Biochemist: The target is an acylphosphatase from the PVC group of bacteria: MTVRYEGRVQGVGFRFTCVKLAQGFEVTGWVKNEFDGSVTLVAEGEEDQLTGLLQAIRNSLLDRYITNELIRRSSATDEFETFGVRY
The starting design is a 94-residue minibinder: NVASEDELEDLIDVIREASRYVDEGDRKPVLALFDIAIEIAASIGLDDVKSKLQELREEVRRLDGAELRRSAERLNSALAEIIDELREIMRRQQ

In silico complex, binder last:
């Protein structure tokens, strides 16, 4: 799963909040600031875990910063072992 | 050490955002951003900064919105001192 977050999403602890929320789910992947001001989140896991993570993000203080959320589903690659911030 | 500098910048940004909500007297985002700042400080091993943030968080937890507004100048001064400390750490790594 790949998600693009748009809005005032950089410089507000967005990535670190995502990492904290991800600890409550069985997901792997990363979250990264993009040069265009957006944040990209890549997550792999079971469908209910991925859906739970997305809903946790929407129910957090991050919702006040997000103006657009663009979700793309894809097959798992099993290439990640943890969930963390990528630079 | 490059990732450490990026994390120091992220920590400064989070503290600045928290300071904006202190000025507004809005307790919930202040506490949430302190939690994030504390986790960043812990992850990069800045135990002194972590302890200072924990103390300020507990102070904010004991305040209502009116008390927070009355304490805003002192709280933001304390946060500014933490930011200065973080900038000095960054300078030493260059």
């Amino acid at each position: 799963m790949t998600v693009r977050y748009e809005g005032r999403v950089q410089g507000v602890g967005f990535r670190f909040t995502c990492v904290k929320l991800a600890q409550g789910f069985e997901v792997t992947g990363w979250v990264k600031n993009e040069f265009d001001g957006s944040v990209t989140l890549v997550a792999e896991g079971e469908e209910d875990q991925l859906t739970g993570l997305l809903q946790a993000i929407r129910n957090s203080l991050l919702d006040r910063y997000i103006t657009n959320e663009l979700i793309r589903r894809s097959s798992a690659t099993d290439e990640f072992e943890t969930f963390g911030v990528r630079y | 050490n490059v990732a450490s500098e990026d994390e120091l910048e992220d920590l400064i940004d989070v503290i600045r955002e928290a300071s904006r909500y202190v000025d507004e007297g809005d307790r919930k985002p202040v506490l949430a951003l302190f939690d994030i700042a504390i986790e960043i400080a812990a992850s990069i091993g800045l135990d002194d900064v972590k302890s200072k943030l924990q103390e300020l968080r507990e102070e904010v937890r004991r305040l209502d919105g009116a008390e927070l507004r009355r304490s805003a100048e002192r709280l933001n001064s304390a946060l500014a001192e933490i930011i200065d400390e973080l900038r000095e750490i960054m300078r030493r790594q260059q």
Where do they meet?

Structural biologist: All structures and outcomes here are predictions, and nothing is measured. On the binder's first helix, Asp10 pairs with target Arg15 and hydrogen-bonds to target Tyr87, while Glu17 does likewise with target Arg8 and Tyr65. On its second, Ile36 and Ile40 cover target Phe16, and Glu39 pairs with target Lys20.

Biochemist: What consequence do Asp10→Ser, Tyr21→Met and Glu39→Asn have for binding?

Structural biologist: Predicted binding becomes weaker. The neutral replacements give up salt bridges to target Arg15 and Lys20 and hydrogen bonds to target Tyr87 and Tyr65. The binder shifts and its Glu7 picks up target Lys20, apparently too little compensation.

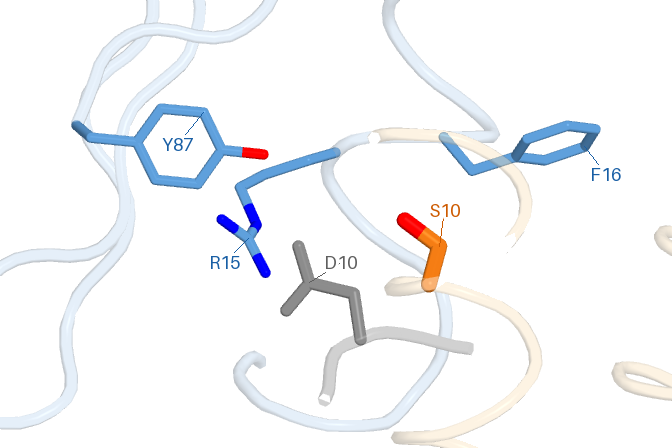
Asp10→Ser beside target Arg15, Phe16 and Tyr87, with the old side chain gray, the new orange and target residues blue. Each close-up shows one of several predicted models, with close polar atoms joined by dashes; the text follows the consensus of the predictions, so the two can differ.

Biochemist: Does Asp10→Tyr with Ile36→Thr weaken or strengthen the association?

Structural biologist: It weakens it greatly in the prediction, leaving no reliable placement. Tyrosine lacks the charge that suits target Arg15, and threonine offers target Phe16 less nonpolar surface. Either could be responsible.

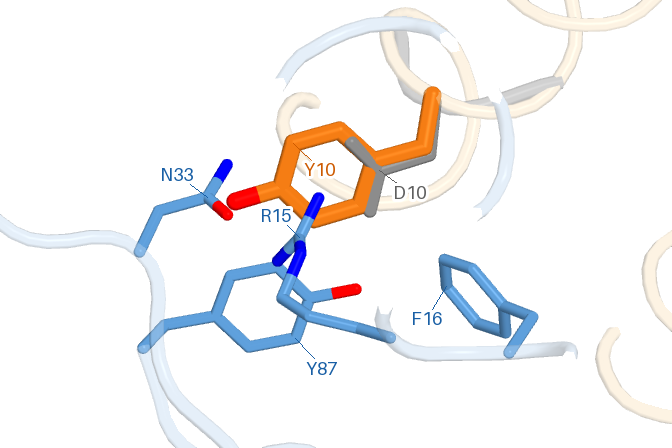
Asp10→Tyr, overlaid on the earlier pose, near target Arg15, Phe16 and Tyr87.

Biochemist: Explain what Glu7→Lys and Ile36→Tyr do.

Structural biologist: They severely impair predicted binding, and the pose is uncertain. Glu7 only grazes target Tyr87, whereas Ile36 rests against target Phe16, where a large ring may not fit.

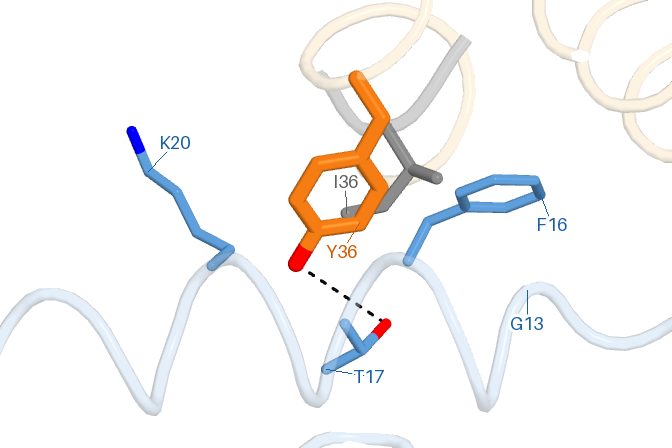
Ile36→Tyr among target Gly13, Phe16, Thr17 and Lys20.

Biochemist: What follows from Ser4→Thr, Asp6→Asn and Ile40→Met?

Structural biologist: Predicted binding becomes stronger, making this the current lead. Position 4 stays off the target, and positions 6 and 40 keep their partners, target Tyr87 and Phe16. Flexible methionine may fit the Phe16 ring better, but contacts are lost as well as gained, and they don't explain the improvement.

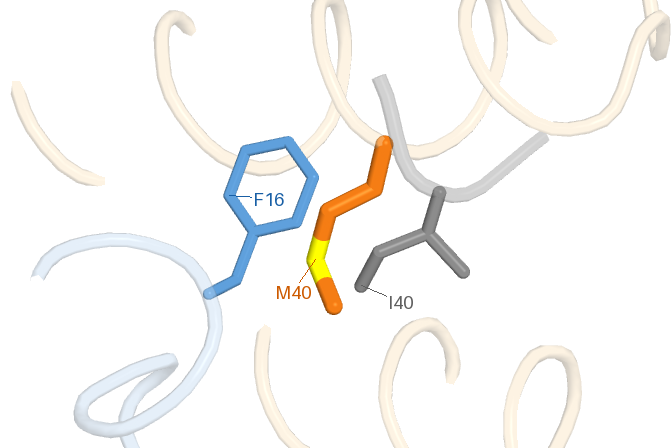
Ile40→Met beside target Phe16.

Biochemist: Do Val14→His, Tyr21→Gln and Ile36→Tyr weaken or strengthen that lead?

Structural biologist: They weaken predicted binding sharply, with no dependable pose. Val14 makes a compact nonpolar contact with target Val12, which histidine may spoil, and tyrosine again adds bulk at 36. Tyr21 has only faint contacts to lose.

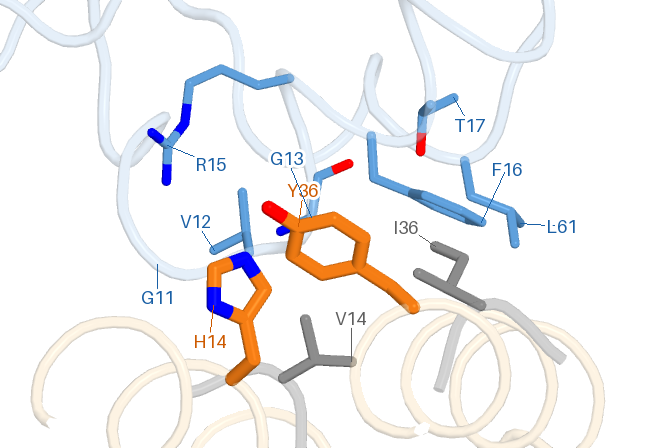
Val14→His and Ile36→Tyr near target Val12, Gly13, Phe16 and Leu61.

Biochemist: Explain the effect of Val2→Pro and Pro29→Gly.

Structural biologist: They enhance predicted binding and are carried forward. Position 2 is away from the interface. Pro29 leans on target Arg64, which glycine merely brushes. Removing the ring may let the binder settle differently: its Tyr21 and Glu24 now engage target Arg8, although Glu17 loses its hydrogen bond to target Tyr65.

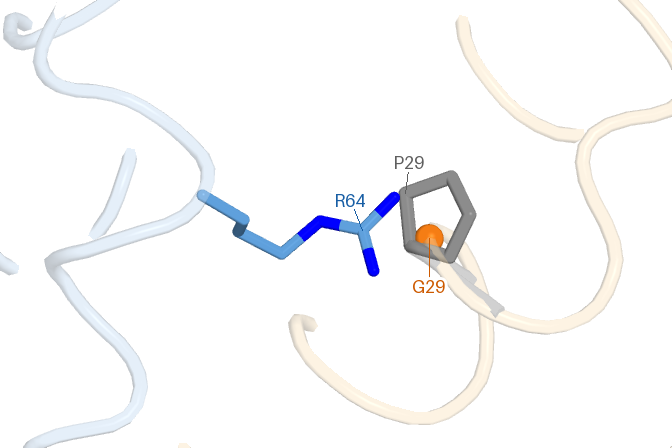
Pro29→Gly beside target Arg64, with the old binder overlaid on the new pose.

Biochemist: What consequence do Asp10→Ser, Lys28→Ala and Leu33→Ala have?

Structural biologist: Predicted binding becomes much weaker, with no trustworthy arrangement. Serine cannot form the salt bridge to target Arg15, and alanine probably falls short of target Val12 and Tyr65, which Leu33 covers. Lys28 only skims target Arg64.

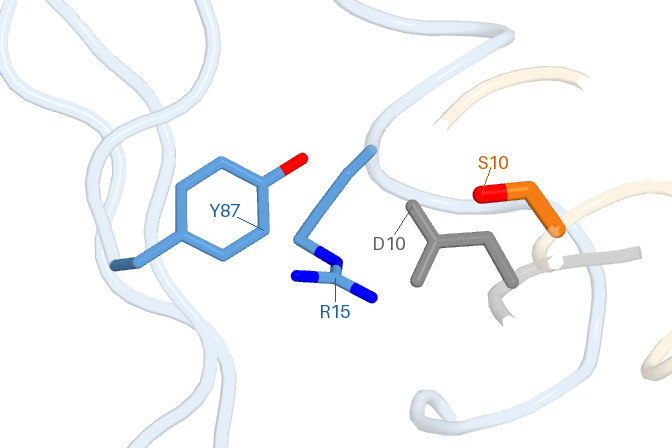
Asp10→Ser near target Arg15 and Tyr87.

Biochemist: Is the association weaker or stronger with Asp10→Tyr, Tyr21→Ser and Ile36→Ala?

Structural biologist: It is predicted to be far weaker, and the placement is unresolved. The mutant removes the acid facing target Arg15, the ring against target Arg8, and most of a side chain touching target Val12 and Leu61. Their individual costs can't be separated.

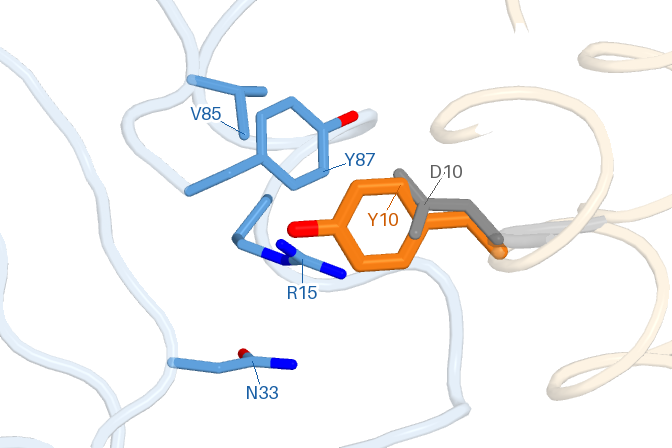
Asp10→Tyr, superposed on the earlier pose, near target Arg15, Val85 and Tyr87.

Biochemist: Explain what Glu17→Gln, Ala32→Leu and Glu39→Asn do.

Structural biologist: They badly impair modelled binding. Leu32 gains a nonpolar contact with target Leu61, but the neutral amides forfeit salt bridges to target Arg8 and Lys20. The binder's Glu24 also releases target Arg8, so lost charge pairing plausibly outweighs the gain.

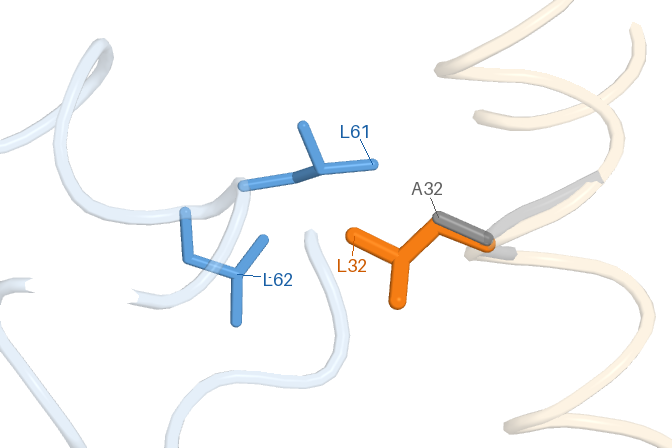
Ala32→Leu near target Leu61 and Leu62, with the old binder overlaid on the new pose.

Biochemist: What happens with Glu7→Asp, Glu24→Gln and Asp26→Gln?

Structural biologist: Predicted binding becomes much weaker. Position 7 contributes little contact, but Glu24 pairs with target Arg8 and Asp26 with target Arg64, and neither glutamine holds on. The binder's Arg20 also approaches target Arg8, a likely repulsion.

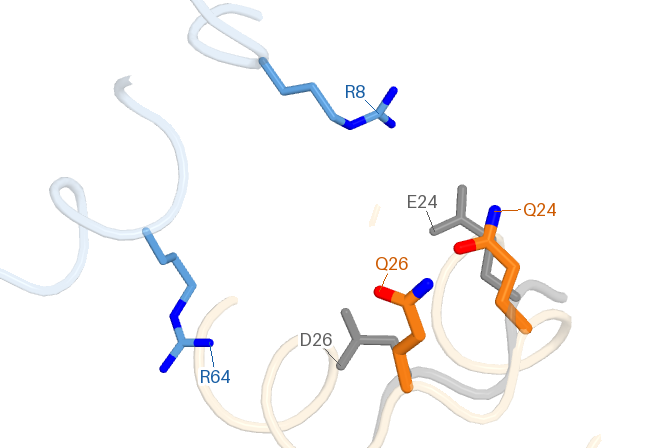
Glu24→Gln and Asp26→Gln with target Arg8 and Arg64.

Biochemist: Does Glu17→Asp with Leu33→Phe weaken or strengthen the association?

Structural biologist: It weakens it greatly in the model, which finds no convincing pose. Aspartate keeps the charge but may be too short for target Arg8, while phenylalanine may crowd target Val12 and Tyr65.

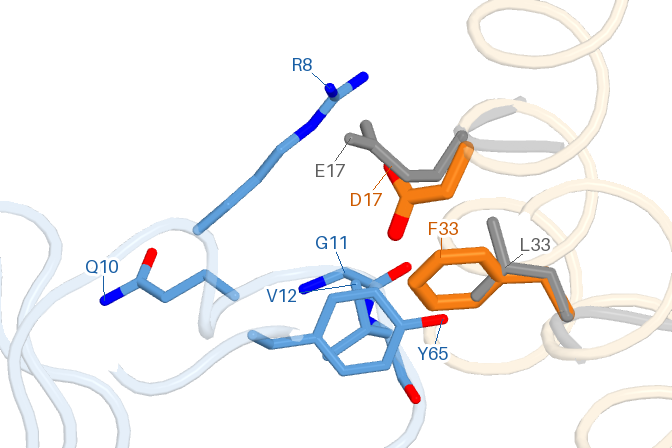
Glu17→Asp and Leu33→Phe, overlaid on the earlier pose, near target Arg8, Val12 and Tyr65.

Biochemist: Explain what Tyr21→Leu and Glu39→Lys do.

Structural biologist: They leave predicted binding about unchanged, so the current lead stays. Leu21 gives up the hydrogen bond to target Arg8. Lys39 loses the salt bridge to target Lys20 but still lies against target Phe16. Both polar links look dispensable here, perhaps offset by the binder's Ala32 meeting target Leu61.

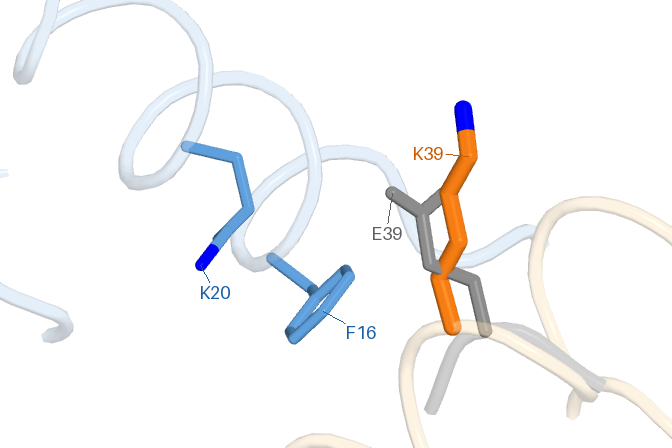
Glu39→Lys beside target Phe16 and Lys20.

Biochemist: What consequence does Tyr21→Leu have alongside Arg70→Ala?

Structural biologist: Essentially none is predicted, and the lead stays. Position 70 is off the interface, and Leu21 trades target Arg8 for a light touch on target Tyr65. The binder's Glu24 again loses its salt bridge, suggesting that this one is also expendable.

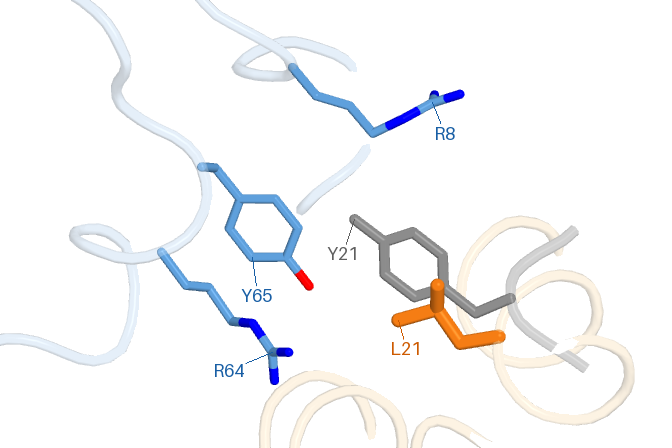
Tyr21→Leu near target Arg8, Arg64 and Tyr65.

Biochemist: Do Glu17→His, Glu24→Ala and Leu33→Glu weaken or strengthen the association?

Structural biologist: They weaken it greatly, the prediction says, and leave the pose in doubt. Target Arg8 loses its acidic partners, and a charge replaces the leucine against target Val12, where shedding water would be costly.

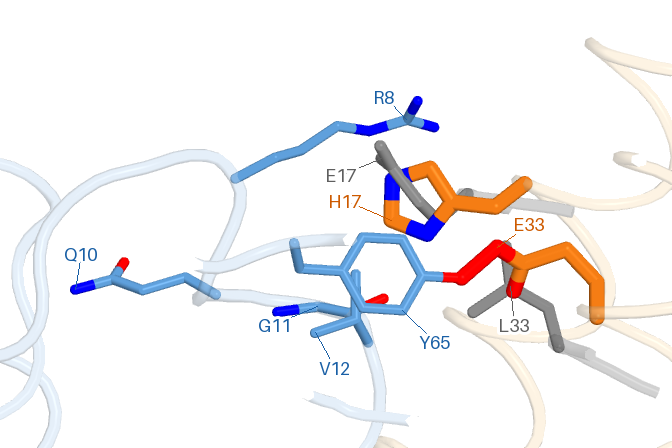
Glu17→His and Leu33→Glu near target Arg8, Val12 and Tyr65.

Biochemist: Explain the effect of Glu17→Leu, Gly29→Gln and Leu33→Glu.

Structural biologist: They impair predicted binding. Leu17 meets target Val12, Gln29 hydrogen-bonds to target Arg64, and Glu33 to target Tyr65. These gains apparently fail to repay the lost salt bridges to target Arg8 and the lost nonpolar contact at 33.

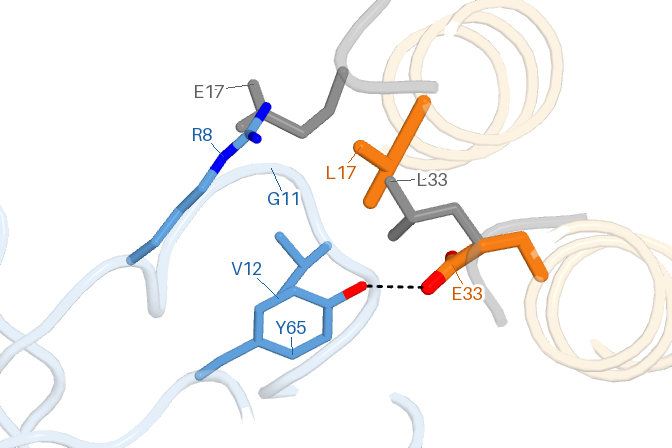
Glu17→Leu and Leu33→Glu among target Arg8, Gly11, Val12 and Tyr65.

Biochemist: What follows from Asp13→Ala, Tyr21→Leu and Leu33→Gln?

Structural biologist: Predicted binding becomes stronger, and this is now the current lead. Small Ala13 nestles against target Gly11. Gln33 swaps nonpolar contact for a hydrogen bond to the backbone of target Val12; its amide can donate one, as a carboxylate cannot. The binder's Glu17 regains target Val12 and Tyr65. Leu21 has made little difference in earlier mutants, so 13 and 33 are the likelier contributors.

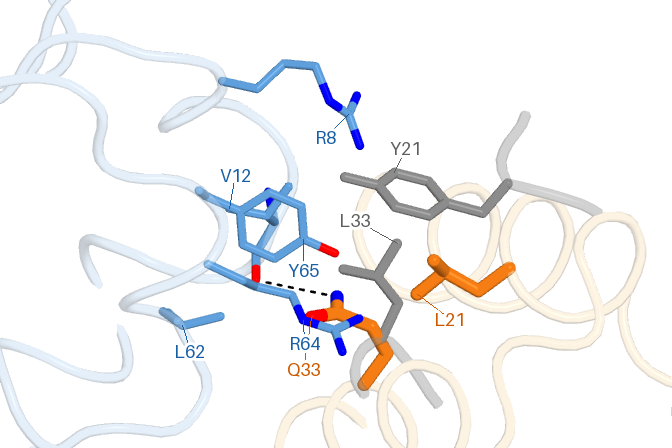
Leu33→Gln and Tyr21→Leu near target Arg8, Val12, Arg64 and Tyr65.

Biochemist: Does Glu17→Phe with Ile36→Gly weaken or strengthen the association?

Structural biologist: It is predicted to weaken it greatly. Phe17 still touches target Arg8, Val12 and Tyr65, but without the salt bridge or hydrogen bond. Glycine abandons target Leu62 and may loosen the binder's helix. The backbone hydrogen bond from the binder's Gln33 disappears too.

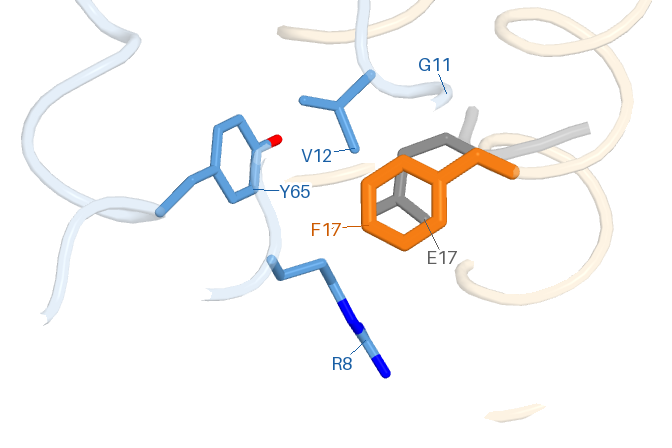
Glu17→Phe among target Arg8, Gly11, Val12 and Tyr65.

Biochemist: Explain what Asp26→Asn and Gln33→Trp do.

Structural biologist: They severely impair computed binding, and no credible pose emerges. Asparagine removes the charge facing target Arg64, and tryptophan is probably too bulky to take glutamine's place at the backbone of target Val12.

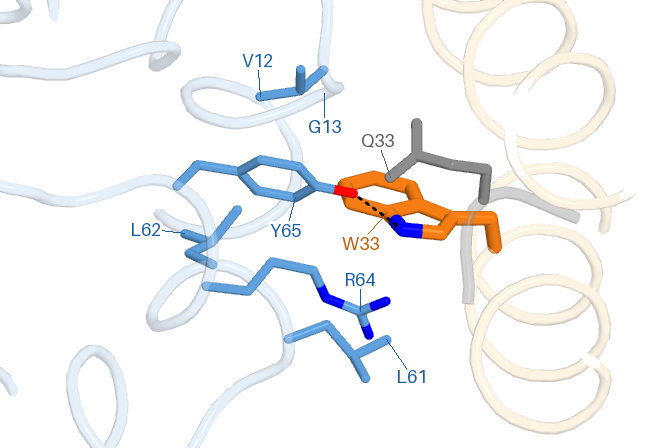
Gln33→Trp near target Val12, Gly13, Leu62 and Tyr65.

Biochemist: What consequence do Ile36→Leu and Glu39→His have?

Structural biologist: Predicted binding becomes much weaker. His39 keeps the contact with target Phe16, but Leu36 moves from target Leu62 to target Gly13 and Phe16, and the binder's Gln33 loses its backbone hydrogen bond. Side-chain shape at 36 may matter, though histidine could share the blame.

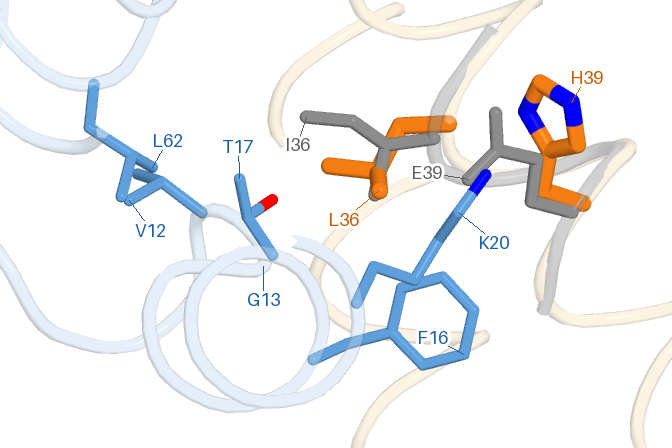
Ile36→Leu and Glu39→His near target Val12, Gly13, Phe16 and Leu62.

Biochemist: Which design comes out best overall?

Structural biologist: The lead that gained Ala13, Leu21 and Gln33, on top of Pro2, Thr4, Asn6, Gly29 and Met40. Its interface is confidently modelled, and its predicted binding is far stronger than the starting design's.

Its sequence is: NPATENELEDLIAVIREASRLVDEGDRKGVLAQFDIAIEMAASIGLDDVKSKLQELREEVRRLDGAELRRSAERLNSALAEIIDELREIMRRQQ

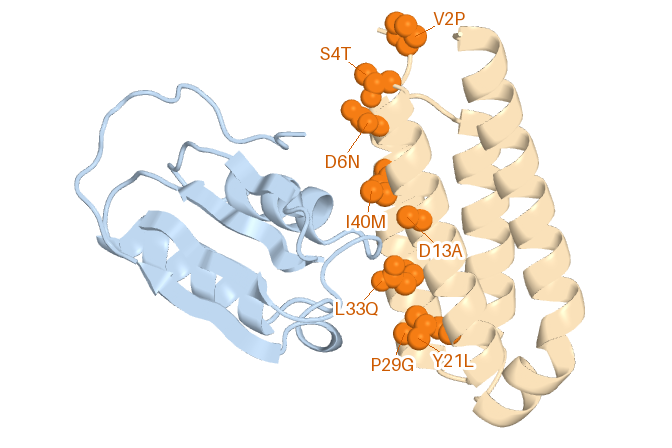
The whole final complex, with the target pale blue, the binder pale orange and side chains that differ from the start as orange spheres.

Biochemist: So what does this target want from a binder?

Structural biologist: The predictions favor acids facing its arginines: binder Asp10 for target Arg15 and Tyr87, Glu17 for target Arg8 and Tyr65, and Asp26 for target Arg64. They favor a close fit along the target's Gly11–Gly13 loop, with small Ala13, nonpolar Val14 and a neutral hydrogen-bonding Gln33 on the binder. Binder Ile36 against target Leu62 and Met40 against target Phe16 supply nonpolar contact, while binder position 21 tolerates leucine and 39 tolerates lysine.

They disfavor neutralizing those three acids, shortening Glu17, putting an aromatic ring or an acid at 33, and replacing Ile36, even with leucine. Every mutant combines changes, so these position-by-position preferences remain inferences.